# Fitting a helical minibinder to prostate and testis expressed protein 4

How does a small helical protein grip a set of strands where oily and charged side chains lie side by side? That was the problem posed by this site on prostate and testis expressed protein 4, from Hystricomorpha. Its tyrosines, leucines and isoleucine offered surface to bury, while its lysine, arginines and acidic residues carried charges that are costly to take out of water.

The target sequence: MGVLAQVRHKQGLDKKGSEKIHTSEHPVKKMYTLLLLSFSLLGLREVRSLRCNTCIYSQQSRCMQGEGFCLAKNDEACATIYYYKSNEHLYSTHMCKYRCKEEHGRRGDLMRVTMCCYKNLCNIA

The starting binder, 93 residues long: DEEEFVIEVDDDGDGTEVELVVDPDGPPDPDEVLRVIEAILRSAEKLSPKTFRAVMETLFAIIQALKNSKNPDGREVAHEIMQLIDEVMFDDD

Predicted structure:
Amino acid sequence: MGVLAQVRHKQGLDKKGSEKIHTSEHPVKKMYTLLLLSFSLLGLREVRSLRCNTCIYSQQSRCMQGEGFCLAKNDEACATIYYYKSNEHLYSTHMCKYRCKEEHGRRGDLMRVTMCCYKNLCNIA
Amino acid sequence: DEEEFVIEVDDDGDGTEVELVVDPDGPPDPDEVLRVIEAILRSAEKLSPKTFRAVMETLFAIIQALKNSKNPDGREVAHEIMQLIDEVMFDDD
Repeated sequence: MGVLAQVRHKQGLDKKGSEKIHTSEHPVKKMYTLLLLSFSLLGLREVRSLRCNTCIYSQQSRCMQGEGFCLAKNDEACATIYYYKSNEHLYSTHMCKYRCKEEHGRRGDLMRVTMCCYKNLCNIA
Repeated sequence: DEEEFVIEVDDDGDGTEVELVVDPDGPPDPDEVLRVIEAILRSAEKLSPKTFRAVMETLFAIIQALKNSKNPDGREVAHEIMQLIDEVMFDDD
């Protein structure tokens, strides 16, 4: 049922069906006004969408597979996770990470370093 | 209708085989996929660096196939696997 999660946007495509572009009626402006008033009245939790890089794995500062982005959900941050085996960096992973904590861990000769950041696309290789 | 990814882990002839069935065009069984991945990751510290690299490359291929799935559940499982890799290998057991 997530039907209206998408911002329906209708510019460009409706050739001649786009009536009223220059009409003094401003349905788009009225819609924006109502939307802004709703946010003001409901409390001012301006929700900023945090966008993060995603990459299945990267090596030598290049995404080798799965390059893209994700929108961080609640409690997610942008993360870069570095994996080492026997003190050799093997690869890194980039994602929206739930409950991201900056830390490093070690298990045997495996080592992991997690970096978290909170700006758009900040988790670069 | 199913495509099958077989993960074979062979470290010094100790031979651990893990079979994973992934249908990139249909809904995967998320519990089975995650359980198999968790078992692989929990054994990862015992692997030689060469074997570990091969296992991880196989996991990356599985994640990529799930991300390319026509089924949106597959993409969600791919995201969960990426997060699972981090959480399982370094949890305290």

Every structure here was computed, and every outcome came from comparing predicted interfaces rather than from measurement. Each step changed the running best, which was initially the starting binder.

## 1. M56I+I85K

The binder's Met56, in helix 2, rested on target Tyr91, while Ile85, in helix 3, grazed target Tyr83. Predicted affinity went down, and the variant had no reliable placement. Lost packing or a charge near the interface could have been responsible.

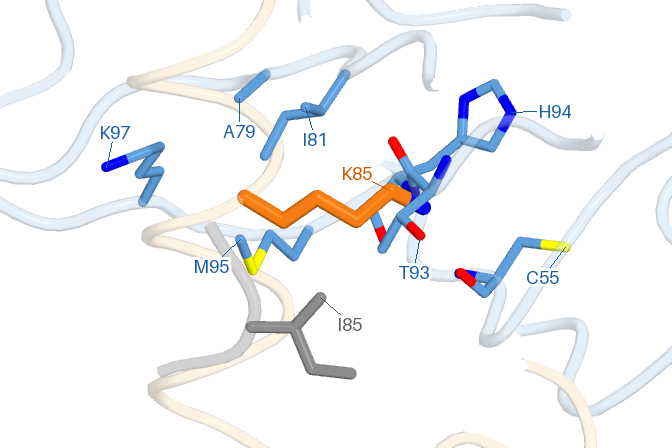
Overlay of I85K near target Ile81, Met95 and Lys97, with the old side chain gray, the new one orange and target residues blue. Only one of the repeated predictions is pictured each time, with dashes for its possible hydrogen bonds; a bond that most other predictions lack is treated as absent in the text.

## 2. V88I+F90T

In binder helix 3, Val88 brushed target Arg107, and Phe90 nestled among target Tyr83, Gly105 to Arg107, and Leu110 to Arg112. The replacements reduced predicted affinity and left the binding geometry uncertain. Small, polar threonine probably could not fill the ring's place, although V88I may have contributed.

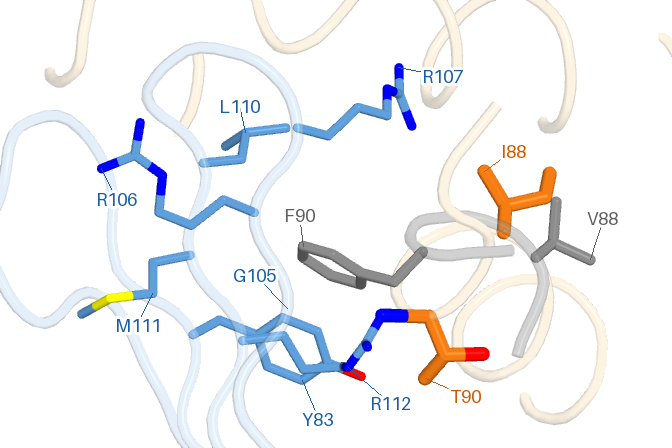
V88I+F90T with target Tyr83, Arg107, Leu110 and Arg112.

## 3. E57S

Glu57, in binder helix 2, had no lasting contact with the target. With E57S in place, the modelled target was engaged about as well as by the running best. Serine found no partner either, which likely explained the indifference, and it was not kept.

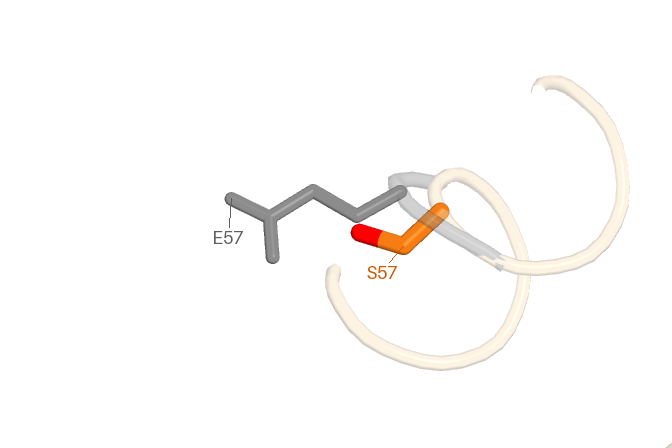
E57S, with no target residue close enough to draw.

## 4. F52Y+R53E

In binder helix 2, Phe52 lay against target Lys85, Leu90 and Leu110, and Arg53 formed a salt bridge with target Glu88. The variant was predicted to associate less readily than the running best. No dependable pose emerged. Facing one carboxylate with another was a plausible cause, though the added hydroxyl was not tested separately.

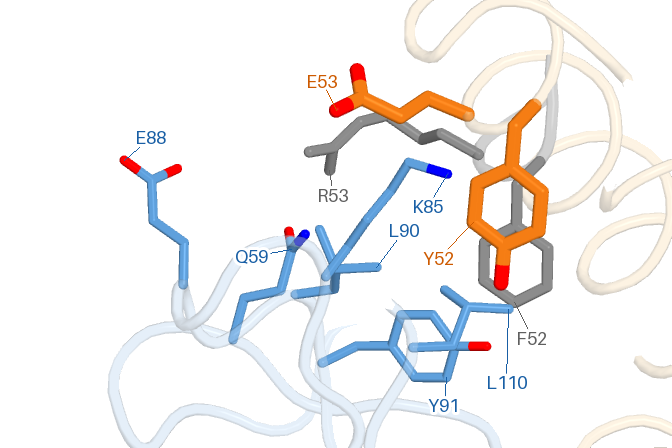
F52Y+R53E with target Lys85, Glu88, Leu90 and Leu110.

## 5. F52W+M89Q

This step changed binder Phe52 again, along with Met89 in helix 3, which made a backbone hydrogen bond to target Arg107. Computed affinity fell, and the binder's position became unclear. Tryptophan may have been too bulky, or glutamine too polar.

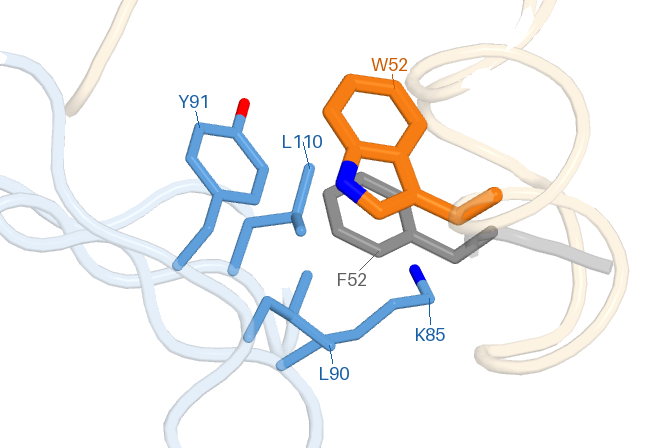
F52W with target Lys85, Leu90, Tyr91 and Leu110.

## 6. M82G+M89I

In binder helix 3, Met82 covered target Ile56 and Met95, while Met89 had its backbone bond to target Arg107. The pair lowered expected affinity, with no trustworthy pose to inspect. Glycine removes a side chain, and both newcomers favor helices less than methionine does, so packing or helix stability may have suffered.

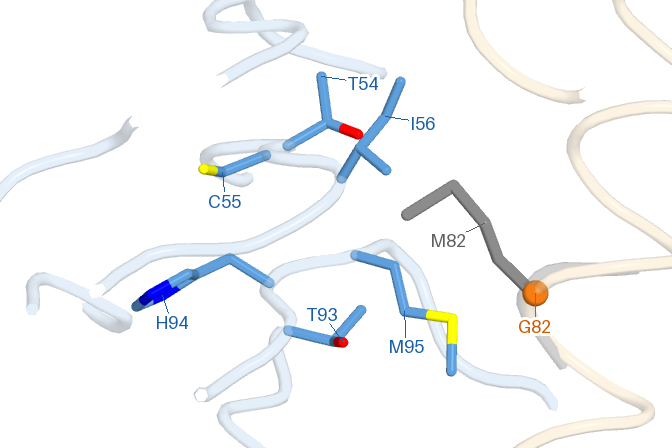
Overlay of M82G near target Ile56, His94 and Met95.

## 7. F52M+Q64R

Binder Phe52 sat against target Lys85, Leu90 and Leu110. Further along helix 2, Gln64 touched target Ile56 and Gln65 and hydrogen-bonded to the backbone of target Gly66. With F52M+Q64R in place, predicted engagement was far better, and this became the running best.

The pose shifted. Met52 kept target Lys85 and Leu90, Arg64 kept target Gln65, and binder Arg53 gained a hydrogen bond to the backbone of target His89. Other contacts disappeared, including the salt bridge from binder Glu76 to target Lys73. Flexible methionine perhaps let the helix settle more favorably, but neither replacement could be credited alone.

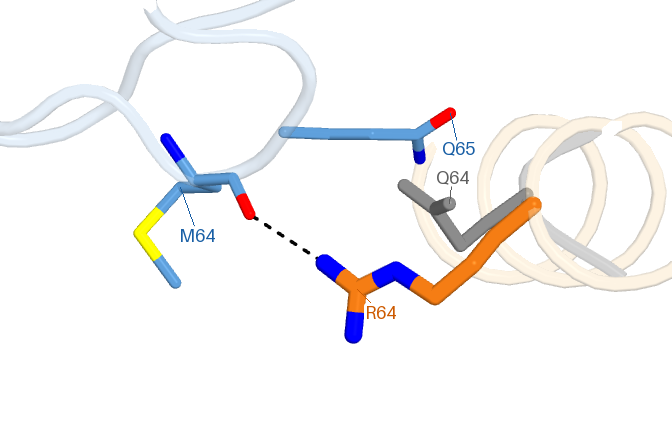
Overlay of Q64R near target Met64 and Gln65.

## 8. E45H+F60V

Glu45, in binder helix 1, made a backbone hydrogen bond to target Lys85 and a salt bridge with target Arg107. Phe60, in helix 2, met target Tyr57 and Tyr91 and made a backbone bond to target Gln65. The variant was expected to associate far less readily than the running best. It could not be placed reliably; valine was probably too short to span the tyrosines, though losing the acid may also have mattered.

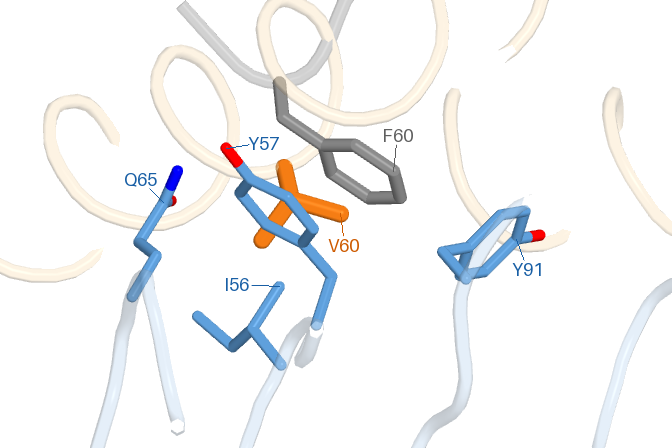
Overlay of F60V near target Ile56, Tyr57, Gln65 and Tyr91.

## 9. E45K+M89L

Binder Glu45 still held target Lys85 and Arg107, while binder Met89 touched target Leu110 and made a backbone bond to target Arg107. Predicted affinity went up, and both replacements were carried forward.

In a shifted pose, Lys45 retained the backbone bond to target Lys85, and both new side chains leaned on target Leu110. Target Arg107 now paired with Asp92 in the binder's tail, and binder Glu57 reached target Gln59. Extra nonpolar contact, with the salt bridge handed to another acid, may have accounted for the gain.

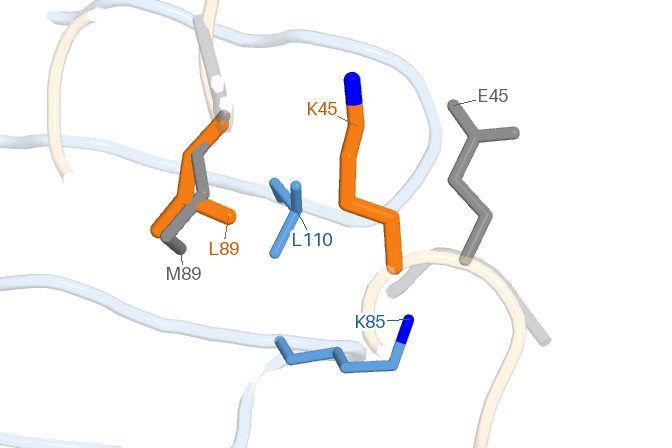
Overlay of E45K+M89L near target Lys85 and Leu110.

## 10. L59I

Leu59, in binder helix 2, made no persistent target contact. The replacement enhanced predicted affinity and joined the running best. The pose moved, but isoleucine also stayed clear of the target, so the contacts did not explain the improvement.

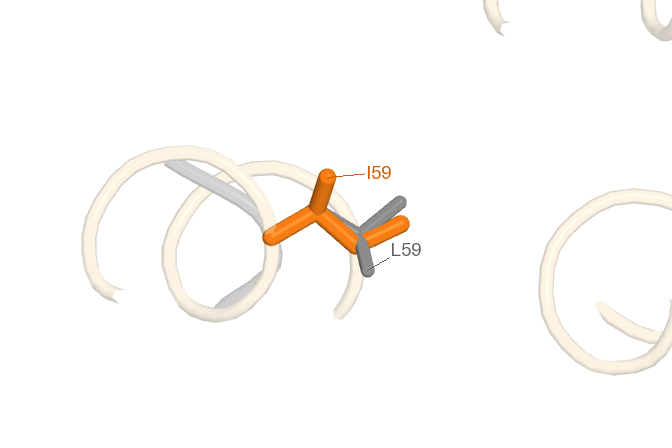
L59I, with no target residue near enough to show.

## 11. F60W

Binder Phe60 now lay across target Ile56, Tyr57 and Tyr91. With F60W in place, the modelled target was engaged worse than by the running best. Tryptophan kept the tyrosines and the backbone bond to target Gln65 but lost target Ile56, and binder Glu57 let go of target Gln59. The larger ring apparently nudged the helix out of its fit.

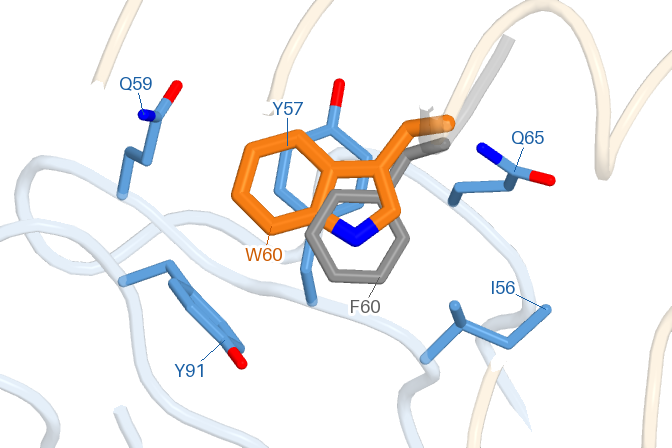
F60W with target Ile56, Tyr57, Gln59 and Tyr91.

## 12. F60L+D86Y

Binder Phe60 occupied that same patch, while Asp86, in helix 3, hydrogen-bonded to target Tyr83 and formed a salt bridge with target Arg112. The variant was computed to associate far less readily, and its position was unresolved. Losing the ring at 60, the charge at 86, or both was the likely cost.

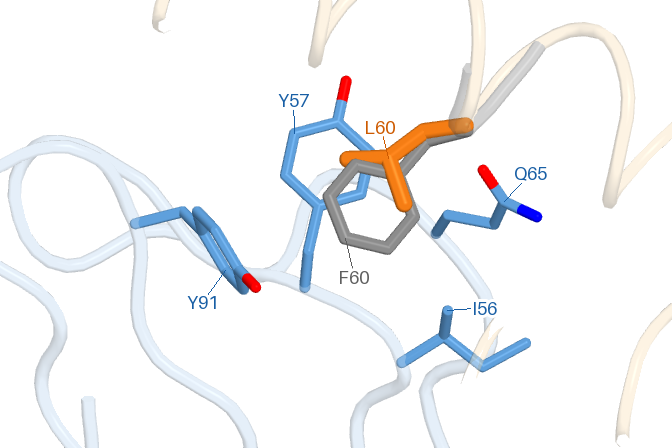
Overlay of F60L near target Ile56, Tyr57 and Tyr91.

## 13. S43K+D92E

Ser43, in binder helix 1, had no regular target partner, and binder Asp92 paired with target Arg107. Predicted affinity stayed about level, so the running best stood. Despite a shift in pose, Glu92 preserved the salt bridge and added some packing, while Lys43 stayed unengaged. Either acid seemed adequate.

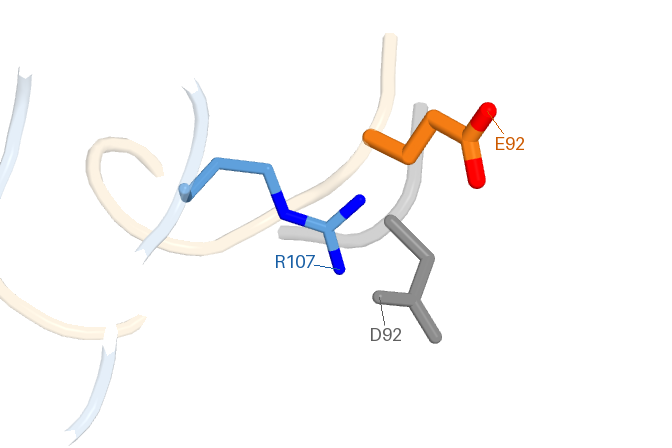
D92E with target Arg107.

## 14. E57S+F60H

Binder Glu57 hydrogen-bonded to target Gln59, and binder Phe60 covered target Ile56, Tyr57 and Tyr91. These replacements sharply reduced predicted affinity. As the pose shifted, Ser57 bonded to target Tyr57 instead, and His60 kept the ring's neighbors but lost the backbone bond to target Gln65. Histidine was probably too polar here, although serine, neutral earlier, now also had a contact to lose.

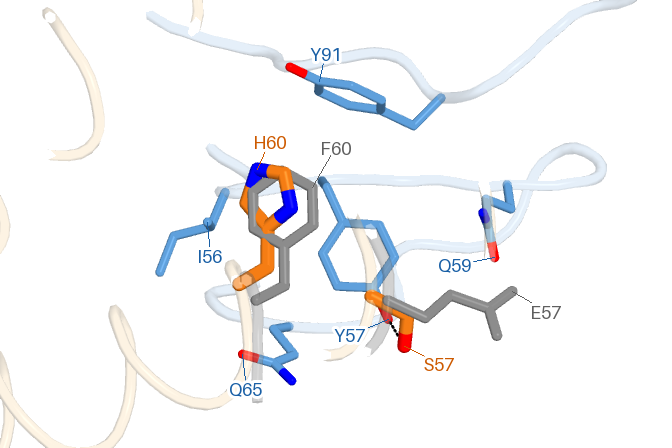
E57S+F60H with target Ile56, Tyr57, Gln59 and Tyr91.

## 15. E57L+F90I

Binder Glu57 held target Gln59, while binder Phe90 contacted target Tyr83, Arg106, Arg107 and Leu110 to Arg112. With E57L+F90I in place, predicted engagement was far worse. Leu57 turned to target Tyr57, and Ile90 reached only target Leu110 to Arg112. An underfilled pocket, perhaps compounded by the lost hydrogen bond at 57, was the likely reason.

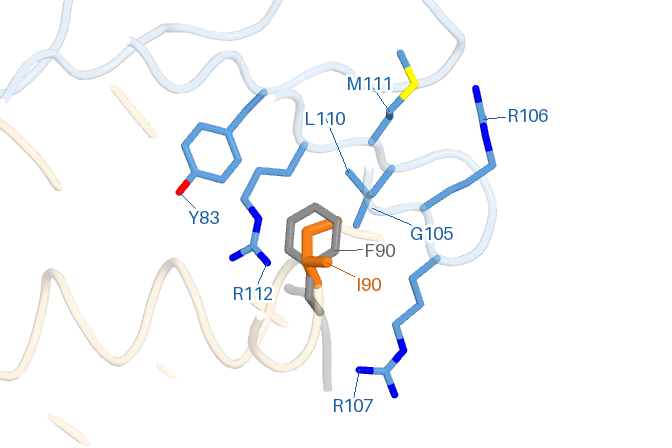
F90I with target Tyr83, Arg107, Leu110 and Arg112.

## 16. R64N+K67L

In binder helix 2, Arg64 touched target Gln65 and Lys67 touched target Ile56. The variant was predicted to associate about as readily as the running best and was not kept. Both new residues retained those partners, though binder Met82 slipped off target Ile56. Positive charge appeared dispensable at these positions.

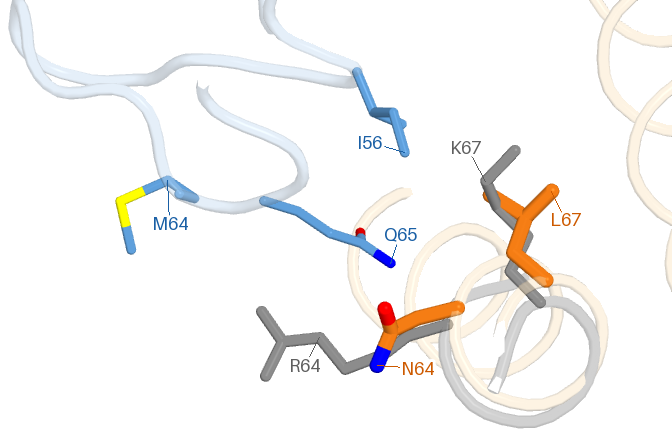
R64N+K67L with target Ile56, Met64 and Gln65.

## 17. E57D+I85N

Binder Glu57 bonded to target Gln59, whereas binder Ile85 only skimmed target Tyr91. Computed affinity dropped steeply. Neither new residue held a target contact, and the shifted pose broke the salt bridge from binder Arg53 to target Glu88. Aspartate may have been too short, or asparagine may have unsettled the binder's own packing.

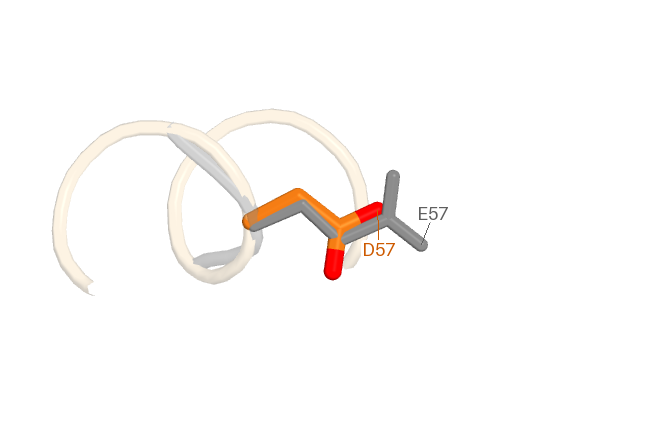
Overlay of E57D, with no target residue close enough to draw.

## 18. A61F+F90V

Ala61, in binder helix 2, lightly touched target Gln65, and binder Phe90 filled its arginine-lined pocket. The replacements greatly reduced predicted affinity. Phe61 still only grazed target Gln65, while Val90 kept just target Arg112 in a shifted pose. Lost packing at 90 seemed the likelier cause, though it was not isolated.

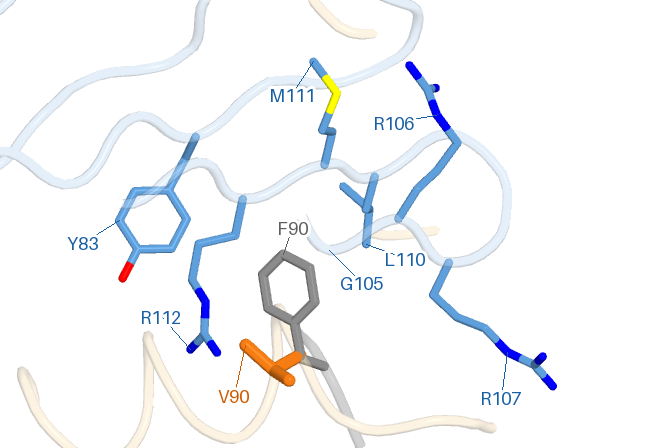
F90V with target Tyr83, Arg107, Leu110 and Arg112.

## What the target asked of a binder

The overall best design came from step 10. It carried E45K+F52M+L59I+Q64R+M89L and was predicted to bind far better than the start.

Its sequence: DEEEFVIEVDDDGDGTEVELVVDPDGPPDPDEVLRVIEAILRSAKKLSPKTMRAVMETIFAIIRALKNSKNPDGREVAHEIMQLIDEVLFDDD

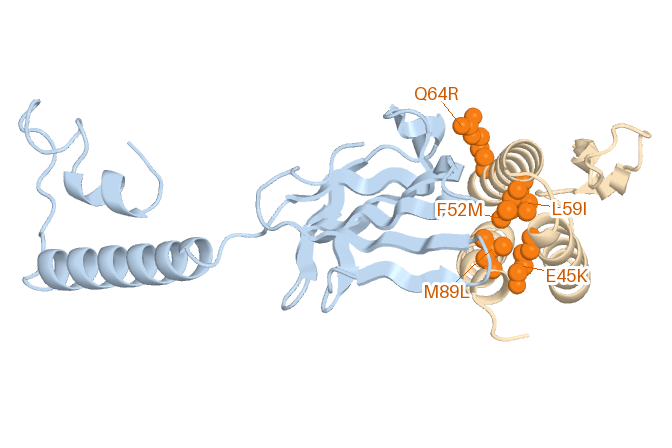
The whole final complex, with the target pale blue, the binder pale orange and the side chains that differ from the start as orange spheres.

The predictions favored a phenylalanine on each of two binder helices: Phe60 across target Ile56, Tyr57 and Tyr91, and Phe90 among target Tyr83, Leu110 and the nearby arginines. Every variant that replaced either fared worse, although only F60W was tested alone.

Around these rings, the favored binder had Met52 and Leu89, together with the long side chain of Lys45, gathered on target Leu110. It also matched charges, with binder Arg53, Asp86 and an acid at 92 facing target Glu88, Arg112 and Arg107, respectively, while binder Glu57 reached target Gln59. Binder positions 43, 64 and 67 tolerated the changes tried, and isoleucine was preferred at 59 for reasons the contacts did not reveal.

With the caution that most replacements came in pairs, the predictions favored avoiding larger rings at binder position 52, polar residues at 85, glycine at 82, loss of the charges at 53 and 86 and, above all, replacement of either phenylalanine.